The starting design is a nanobody directed at a barstar (barnase inhibitor) domain-containing protein from Eubacteriales.

Target sequence: MEEKKTITLDLTDCKYLGELHERIRTAFDFPEWYGANLDAFWDLLSSECDADEVILTGVNTMPEELRKYMSDIYKILDRKTAERENYSRIYADIKPFSYKIEF

Starting nanobody: EVQLVESGGGLVQPGRSLTLSCAASGSSSKNLGSGWYRQAPGKQRELVAAISDDKIFYADSVKGRFTISRDNAKNSIYLQMNSLRPEDTALYYCARRKSPNRVRFYWGQGTQVTVSS

The two are predicted to dock like this:
Amino acid sequence: MEEKKTITLDLTDCKYLGELHERIRTAFDFPEWYGANLDAFWDLLSSECDADEVILTGVNTMPEELRKYMSDIYKILDRKTAERENYSRIYADIKPFSYKIEF
Amino acid sequence: EVQLVESGGGLVQPGRSLTLSCAASGSSSKNLGSGWYRQAPGKQRELVAAISDDKIFYADSVKGRFTISRDNAKNSIYLQMNSLRPEDTALYYCARRKSPNRVRFYWGQGTQVTVSS
Repeated sequence: MEEKKTITLDLTDCKYLGELHERIRTAFDFPEWYGANLDAFWDLLSSECDADEVILTGVNTMPEELRKYMSDIYKILDRKTAERENYSRIYADIKPFSYKIEF
Repeated sequence: EVQLVESGGGLVQPGRSLTLSCAASGSSSKNLGSGWYRQAPGKQRELVAAISDDKIFYADSVKGRFTISRDNAKNSIYLQMNSLRPEDTALYYCARRKSPNRVRFYWGQGTQVTVSS
């Protein structure tokens, strides 16, 4: 039976950058030493994340500054999708990765 | 923890052959696959060949010339490199998969292969 691992990142009423990264840390189950920046997010997403899908909710409730910051988060998620596509051709246990935004 | 030690590199003339070896030590709960990567000066590290339970993969640039193999009794993998070309010059690394559905590897320190006339 095929199993799909899905992470939900709920950003409803998230108003501050530090809070955003704490929600990321919790949703992805990153360690407490998570650096809380874009480079730290990529490093841990690349090496530690075994999820197949990320669902982002509540983005429309965020302040404009934070929604602009989310563009960089999406670029990193796109990078993960490309990484999984490449390695799924090489290793049988590596599965595709995707994300979606639900309103 | 897994330690990987490569050997077998050297300076050879074009058209000649080399065999690389990679011995693994330490404990791992599951062998998810191993492979050979290489990095030439000024270039990104690239996959050369990989072997897992049900799959062997070769980069297009080495297919037909290189052969990956495994000796489970010695916890080792090998890369037979035939018909070597100058563009095969690189530092060759052994890598072993660390965790399922993650892009994580144990890496060796590398063995240099130089192909020059």

Residues are numbered sequentially along each chain, not by an antibody scheme. All structures and effects on binding are computed from a model's assessment of the interface, not measured.

The nanobody leans mainly on CDR3. Its Arg102 and Arg104 meet an acidic patch at target Glu48 and Asp50, while its Asn101 hydrogen-bonds to target Asp52, Arg84 and nearby backbone. Binder Arg97, Val103 and Phe105 cover target Tyr87, Tyr91 and Ile94, and CDR2 and the framework gather around target Ile90 and Tyr91. Each variant is built on, and compared with, the best design so far, called the incumbent.

Phe57Glu in CDR2 together with Arg102Tyr in CDR3 ranks far worse than the starting design. Originally, Phe57 rests on target Ile90 and Arg102 forms a salt bridge with target Asp50. The variant cannot be placed reliably on the target, so its contacts are unknown, and neither substitution can be blamed alone.

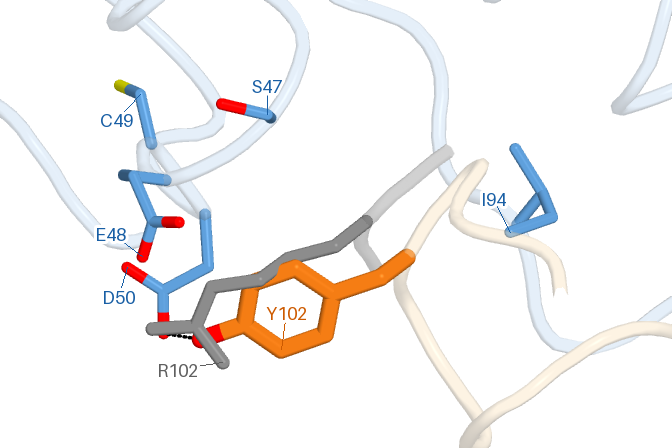
Arg102Tyr is shown with the old side chain in gray, the new one in orange, and target Ser47 to Asp50 and Ile94 in blue. Throughout, dashed lines are the polar contacts of just the one model drawn; the text follows the consensus of the predictions, so the two can differ.

With Arg102His alone, predicted binding is much weaker. Histidine lies against target Ser47, Glu48 and Cys49 and hydrogen-bonds to the Cys49 backbone, but the salt bridge to Asp50 is gone, as is the bond from binder Asn101 to target Asp52. A shorter, mostly neutral polar ring seems a poor substitute for arginine here.

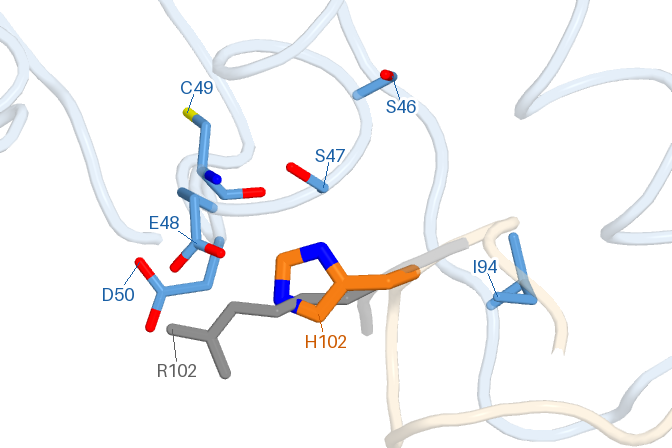
Arg102His is shown beside target Ser46 to Asp50 and Ile94.

Phe57Met scores below the incumbent. Methionine keeps the contact with target Ile90 and reaches Arg89, but in the framework Leu47 leaves target Ile90 and Tyr37 loses its hydrogen bond to target Tyr91. The rigid ring may hold this face in register better than a flexible chain does.

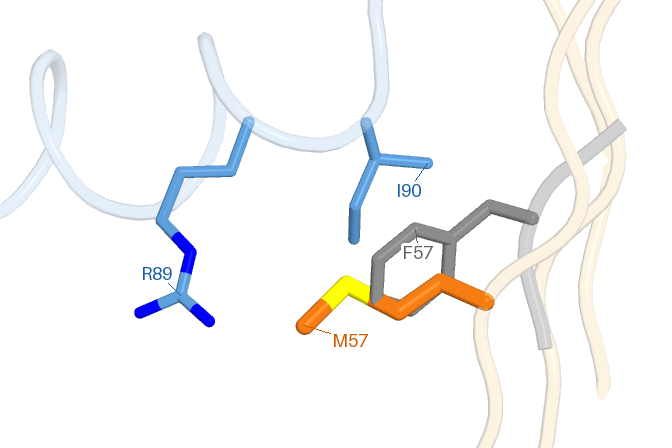
Phe57Met appears with target Arg89 and Ile90.

Combining Arg102Ser and Arg104Lys in CDR3 makes the modelled interaction much weaker. Lysine preserves the salt bridge to target Glu48, whereas serine gives up arginine's hold on target Glu48 and Asp50 and only grazes Ile94. That points toward position 102, although this pair does not separate the effects.

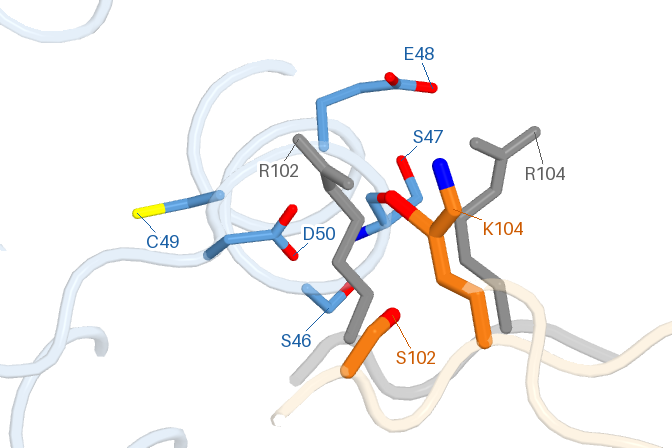
Arg102Ser and Arg104Lys are drawn with target Ser46 to Asp50.

Arg97Tyr with Arg102Thr, both in CDR3, is predicted to be very damaging. Tyrosine still lies against target Tyr91 and Ile94 but cannot replace the salt bridge to Asp93. Threonine touches target Ser47 and Glu48 without reaching Asp50. Binder Asn101 also loses hydrogen bonds, suggesting that the disturbance spreads along the loop.

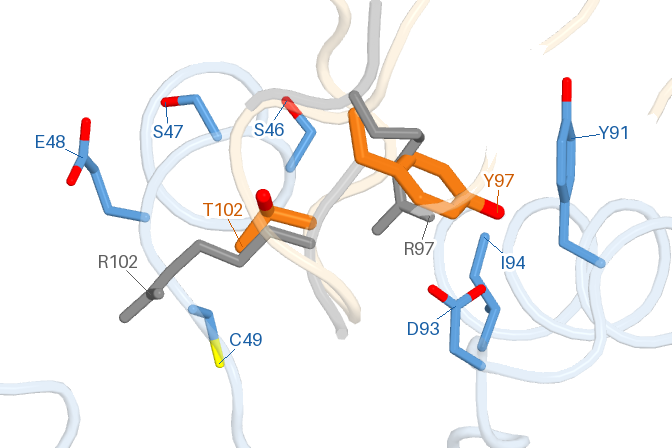
Arg97Tyr and Arg102Thr are shown with target Ser46 to Cys49, Tyr91, Asp93 and Ile94.

The variant carrying Pro100Arg and Arg104Met ranks worse. Position 100 in CDR3 only brushes target Asp50 and Asp93 with either side chain, so the added charge finds no firm partner. Methionine stays on target Ser47 but forfeits the salt bridge to Glu48. That loss could matter, as could removing proline's restraint on the loop.

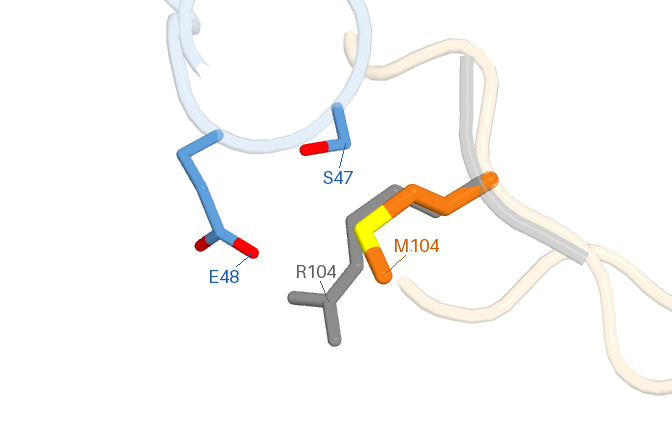
Arg104Met appears beside target Ser47 and Glu48.

Asn101Tyr scores far below the incumbent. Asparagine's compact amide can both donate and accept hydrogen bonds, and here it links target Asp52, Arg84 and the backbone of Asp50 and Lys95. The tyrosine variant yields no trustworthy binding geometry, so a poor fit for the bulky ring is only an inference.

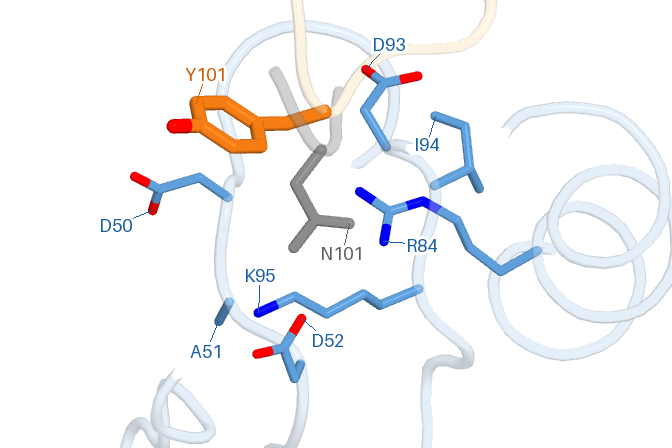
Asn101Tyr is drawn among target Asp50 to Asp52, Arg84 and Asp93 to Lys95.

With Arg102Leu, predicted binding is stronger. Leucine gives up the salt bridge to target Asp50 and the hydrogen bond to the Glu48 backbone, and instead lies along Ser47, Glu48, Cys49 and Asp50. Binder Ser52 also gains a hydrogen bond to the backbone of target Ala92. Even on an acidic patch, well-fitted nonpolar packing can apparently outweigh a charge pair. This variant becomes the incumbent.

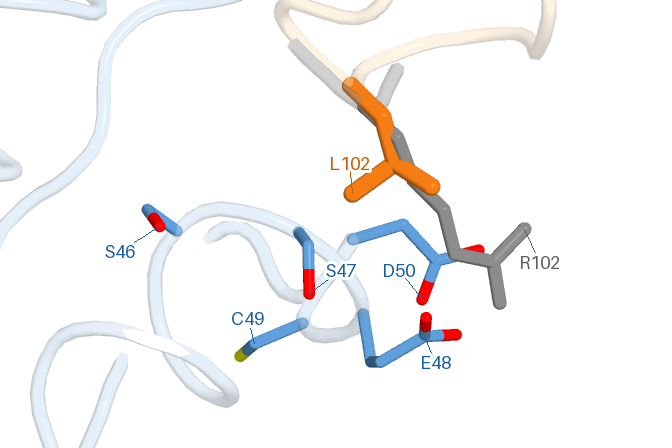
Arg102Leu is shown against target Ser46 to Asp50.

Leu102Ser, made on this new incumbent, ranks far worse. Serine keeps no lasting contact with the stretch that leucine covers, and neighbouring Asn101 loses its hydrogen bonds to target Asp50 and Asp93. As a lone substitution, it suggests that packing at 102 also steadies the residue next door.

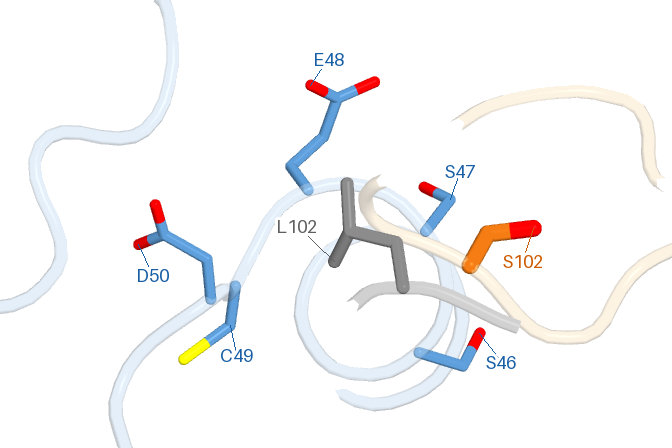
Leu102Ser appears with target Ser46 to Asp50.

Ser52Tyr in CDR2 makes the modelled interaction much weaker. The ring touches target Tyr91 and Ala92 but lacks serine's hydrogen bond to the Ala92 backbone, and binder Tyr37 and Ala50 both lose hold of Tyr91. The extra bulk probably crowds an already snug site.

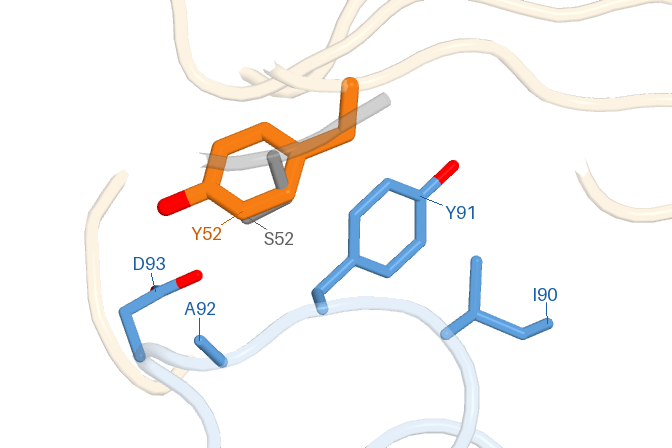
Ser52Tyr is drawn beside target Ile90 to Asp93.

Asn101Arg scores below the incumbent. Arginine forms salt bridges with target Glu2, Asp50 and Asp52, but it also approaches the positive charges of Lys5 and Lys95 and drops much of asparagine's hydrogen bonding. The new charge pairs seem not to repay the repulsion and the loss of a precise fit.

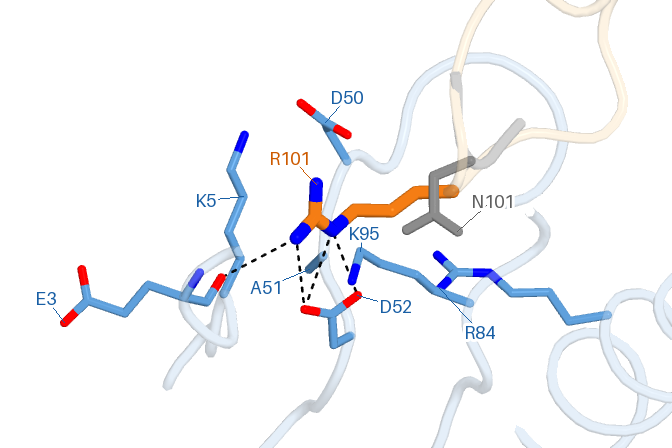
Asn101Arg is shown among target Glu3, Lys5, Asp50 to Asp52, Arg84 and Lys95.

Pairing Lys55Arg in CDR2 with Asn101Tyr is predicted to be damaging. Arginine keeps lysine's hydrogen bond to the backbone of target Ser88 and adds contacts with Arg89 and Ala92. Tyr101 still bonds to target Arg84 and Asp93 through its backbone, but asparagine's side-chain bonds vanish. Given the earlier result for Asn101Tyr alone, that is the likelier cause.

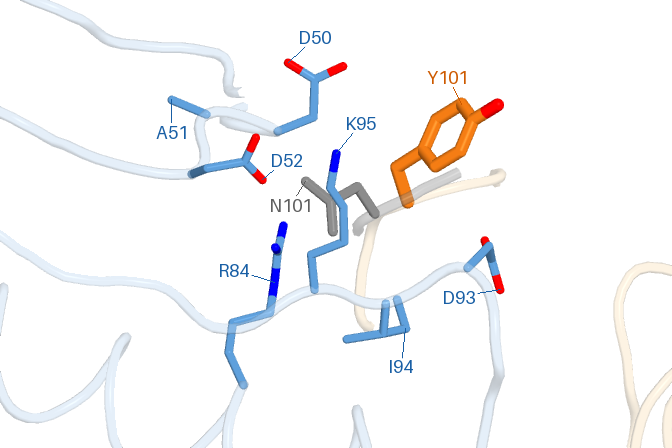
Asn101Tyr appears with target Asp50 to Asp52, Arg84 and Asp93 to Lys95.

With Ser99Lys and Leu102Ile in CDR3, the modelled interaction gets stronger. Where serine hardly reaches target Asp93, lysine forms a salt bridge with target Glu48, which binder Arg104 relinquishes. Isoleucine covers the same stretch as leucine, and binder Lys55 and Val103 gain packing against target Ile90 and Ile94, respectively. Either substitution could be responsible, and both pass into the new incumbent.

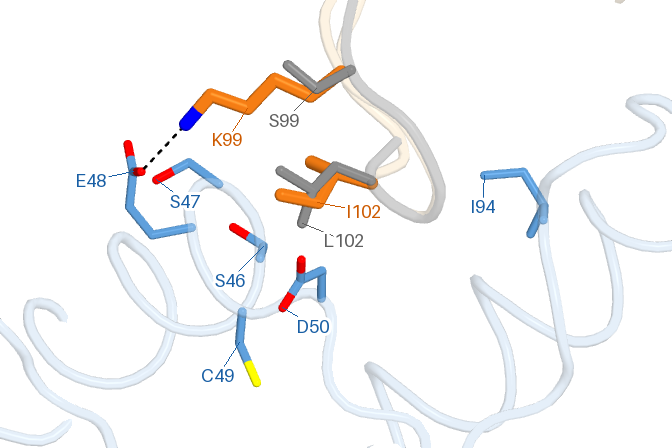
Ser99Lys and Leu102Ile are drawn with target Ser46 to Asp50 and Ile94.

Ala50Phe in CDR2 ranks far worse than that incumbent. Phenylalanine touches target Tyr91 as alanine does, but binder Leu47 and Lys55 come away from target Ile90 while new contacts form at Asp93. The large ring appears to shift how the nanobody sits.

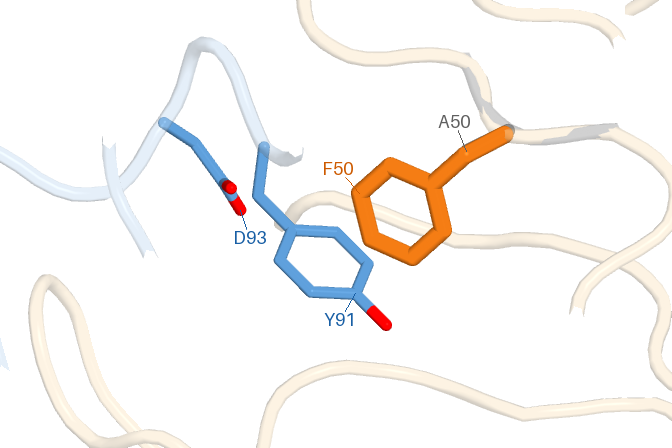
Ala50Phe is shown near target Tyr91 and Asp93, with the old binder laid onto the new pose.

For Arg97Tyr on its own, predicted binding is much weaker. Packing against target Tyr91 and Ile94 survives, but the salt bridge to Asp93 does not. Binder Lys99 also parts from target Glu48, and binder Asn101 loses side-chain bonds to target Asp52 and Arg84. The charge at 97 may therefore help position much of CDR3.

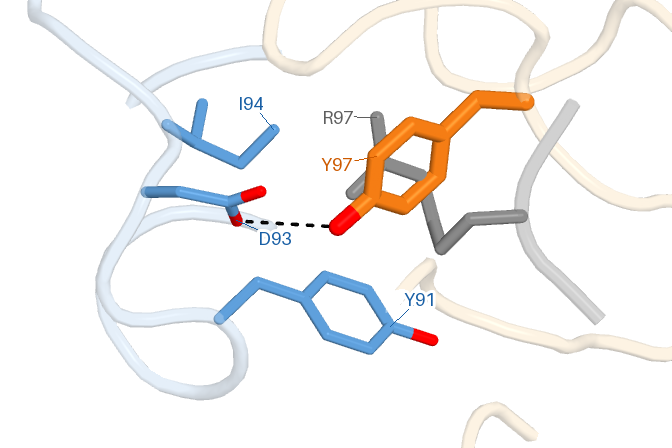
Arg97Tyr appears beside target Tyr91, Asp93 and Ile94.

Leu32Tyr in CDR1 is predicted to be tolerated, ranking about level with the incumbent. Leucine only skims target Tyr91 and Asp93, and tyrosine merely skims Asp93, so this peripheral position seems to offer little to gain or lose. The substitution is not carried forward.

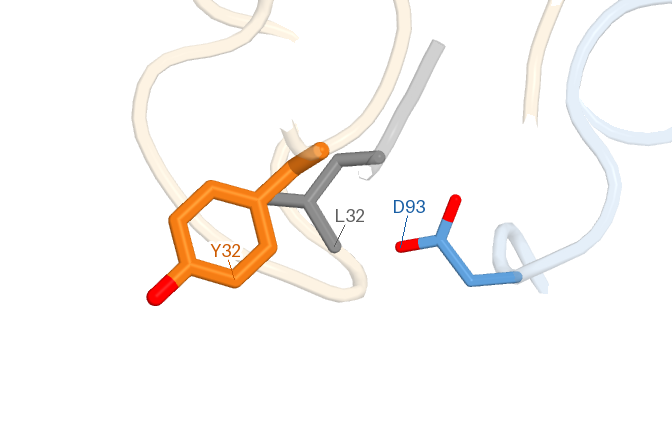
Leu32Tyr is drawn with target Asp93.

Arg104Gly plus Phe105Leu in CDR3 scores far below the incumbent. Glycine removes arginine's hydrogen bond to target Ser46 and its contact with Ser47. Leucine scarcely reaches target Tyr91, whereas phenylalanine lies against both Tyr87 and Tyr91. Lost packing and a looser backbone are both plausible causes, and the pair cannot distinguish them.

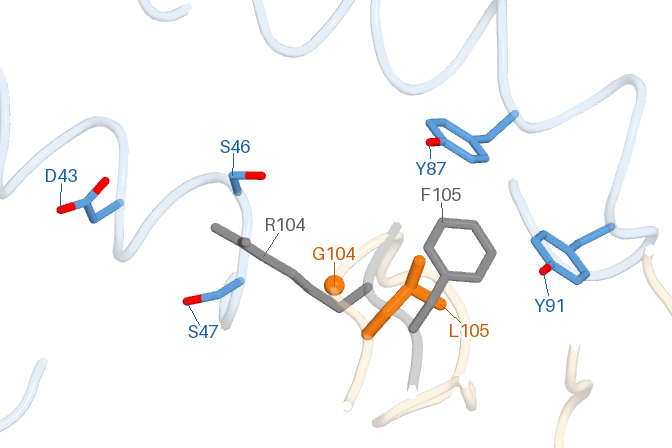
Arg104Gly and Phe105Leu are shown with target Asp43, Ser46, Ser47, Tyr87 and Tyr91.

Ala50Gly with Arg97Lys leaves predicted binding essentially unchanged. Glycine retains only a faint touch on target Tyr91, while lysine reproduces arginine's salt bridge to target Asp93 and its packing against Tyr91 and Ile94. This fits a need for positive charge at 97, whichever residue supplies it. The incumbent stays.

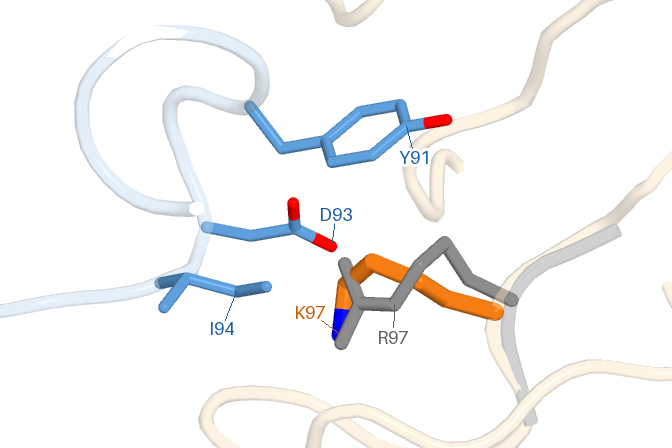
Arg97Lys appears with target Tyr91, Asp93 and Ile94.

The best design overall carries Ser99Lys and Arg102Ile, the latter reached by way of leucine. It ranks far better than the starting nanobody, and its interface is predicted with confidence.

Final nanobody: EVQLVESGGGLVQPGRSLTLSCAASGSSSKNLGSGWYRQAPGKQRELVAAISDDKIFYADSVKGRFTISRDNAKNSIYLQMNSLRPEDTALYYCARRKKPNIVRFYWGQGTQVTVSS

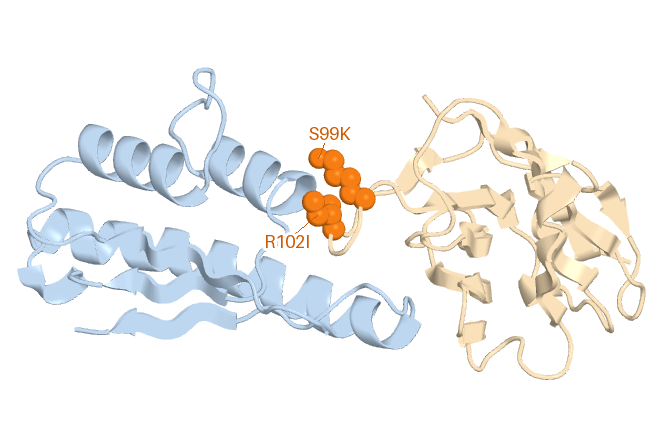
The whole final complex is shown with the target in pale blue, the binder in pale orange, and the side chains that differ from the start as orange spheres.

Against this target, the predictions favor a CDR3 that combines precise polar contacts with close packing. They prefer asparagine at binder position 101, bonding to target Asp52, Arg84 and nearby backbone, and leucine or isoleucine at 102, lying along target Ser47 to Asp50. They also favor a long positive side chain at 97 for target Asp93. The best design meets target Glu48 with Lys99, target Ser46 and Ser47 with Arg104, and target Tyr87 and Tyr91 with Phe105, although these binder positions were changed only alongside others.

Around target Ile90 to Ala92, the predictions favor keeping binder Phe57 and small residues at 50 and 52, with room for binder Tyr37 to reach target Tyr91. The changes they disfavor are aromatic bulk at 50 or 52, an uncharged ring at 97, large replacements at 101, small polar residues or histidine at 102, and trimming 104 and 105 together.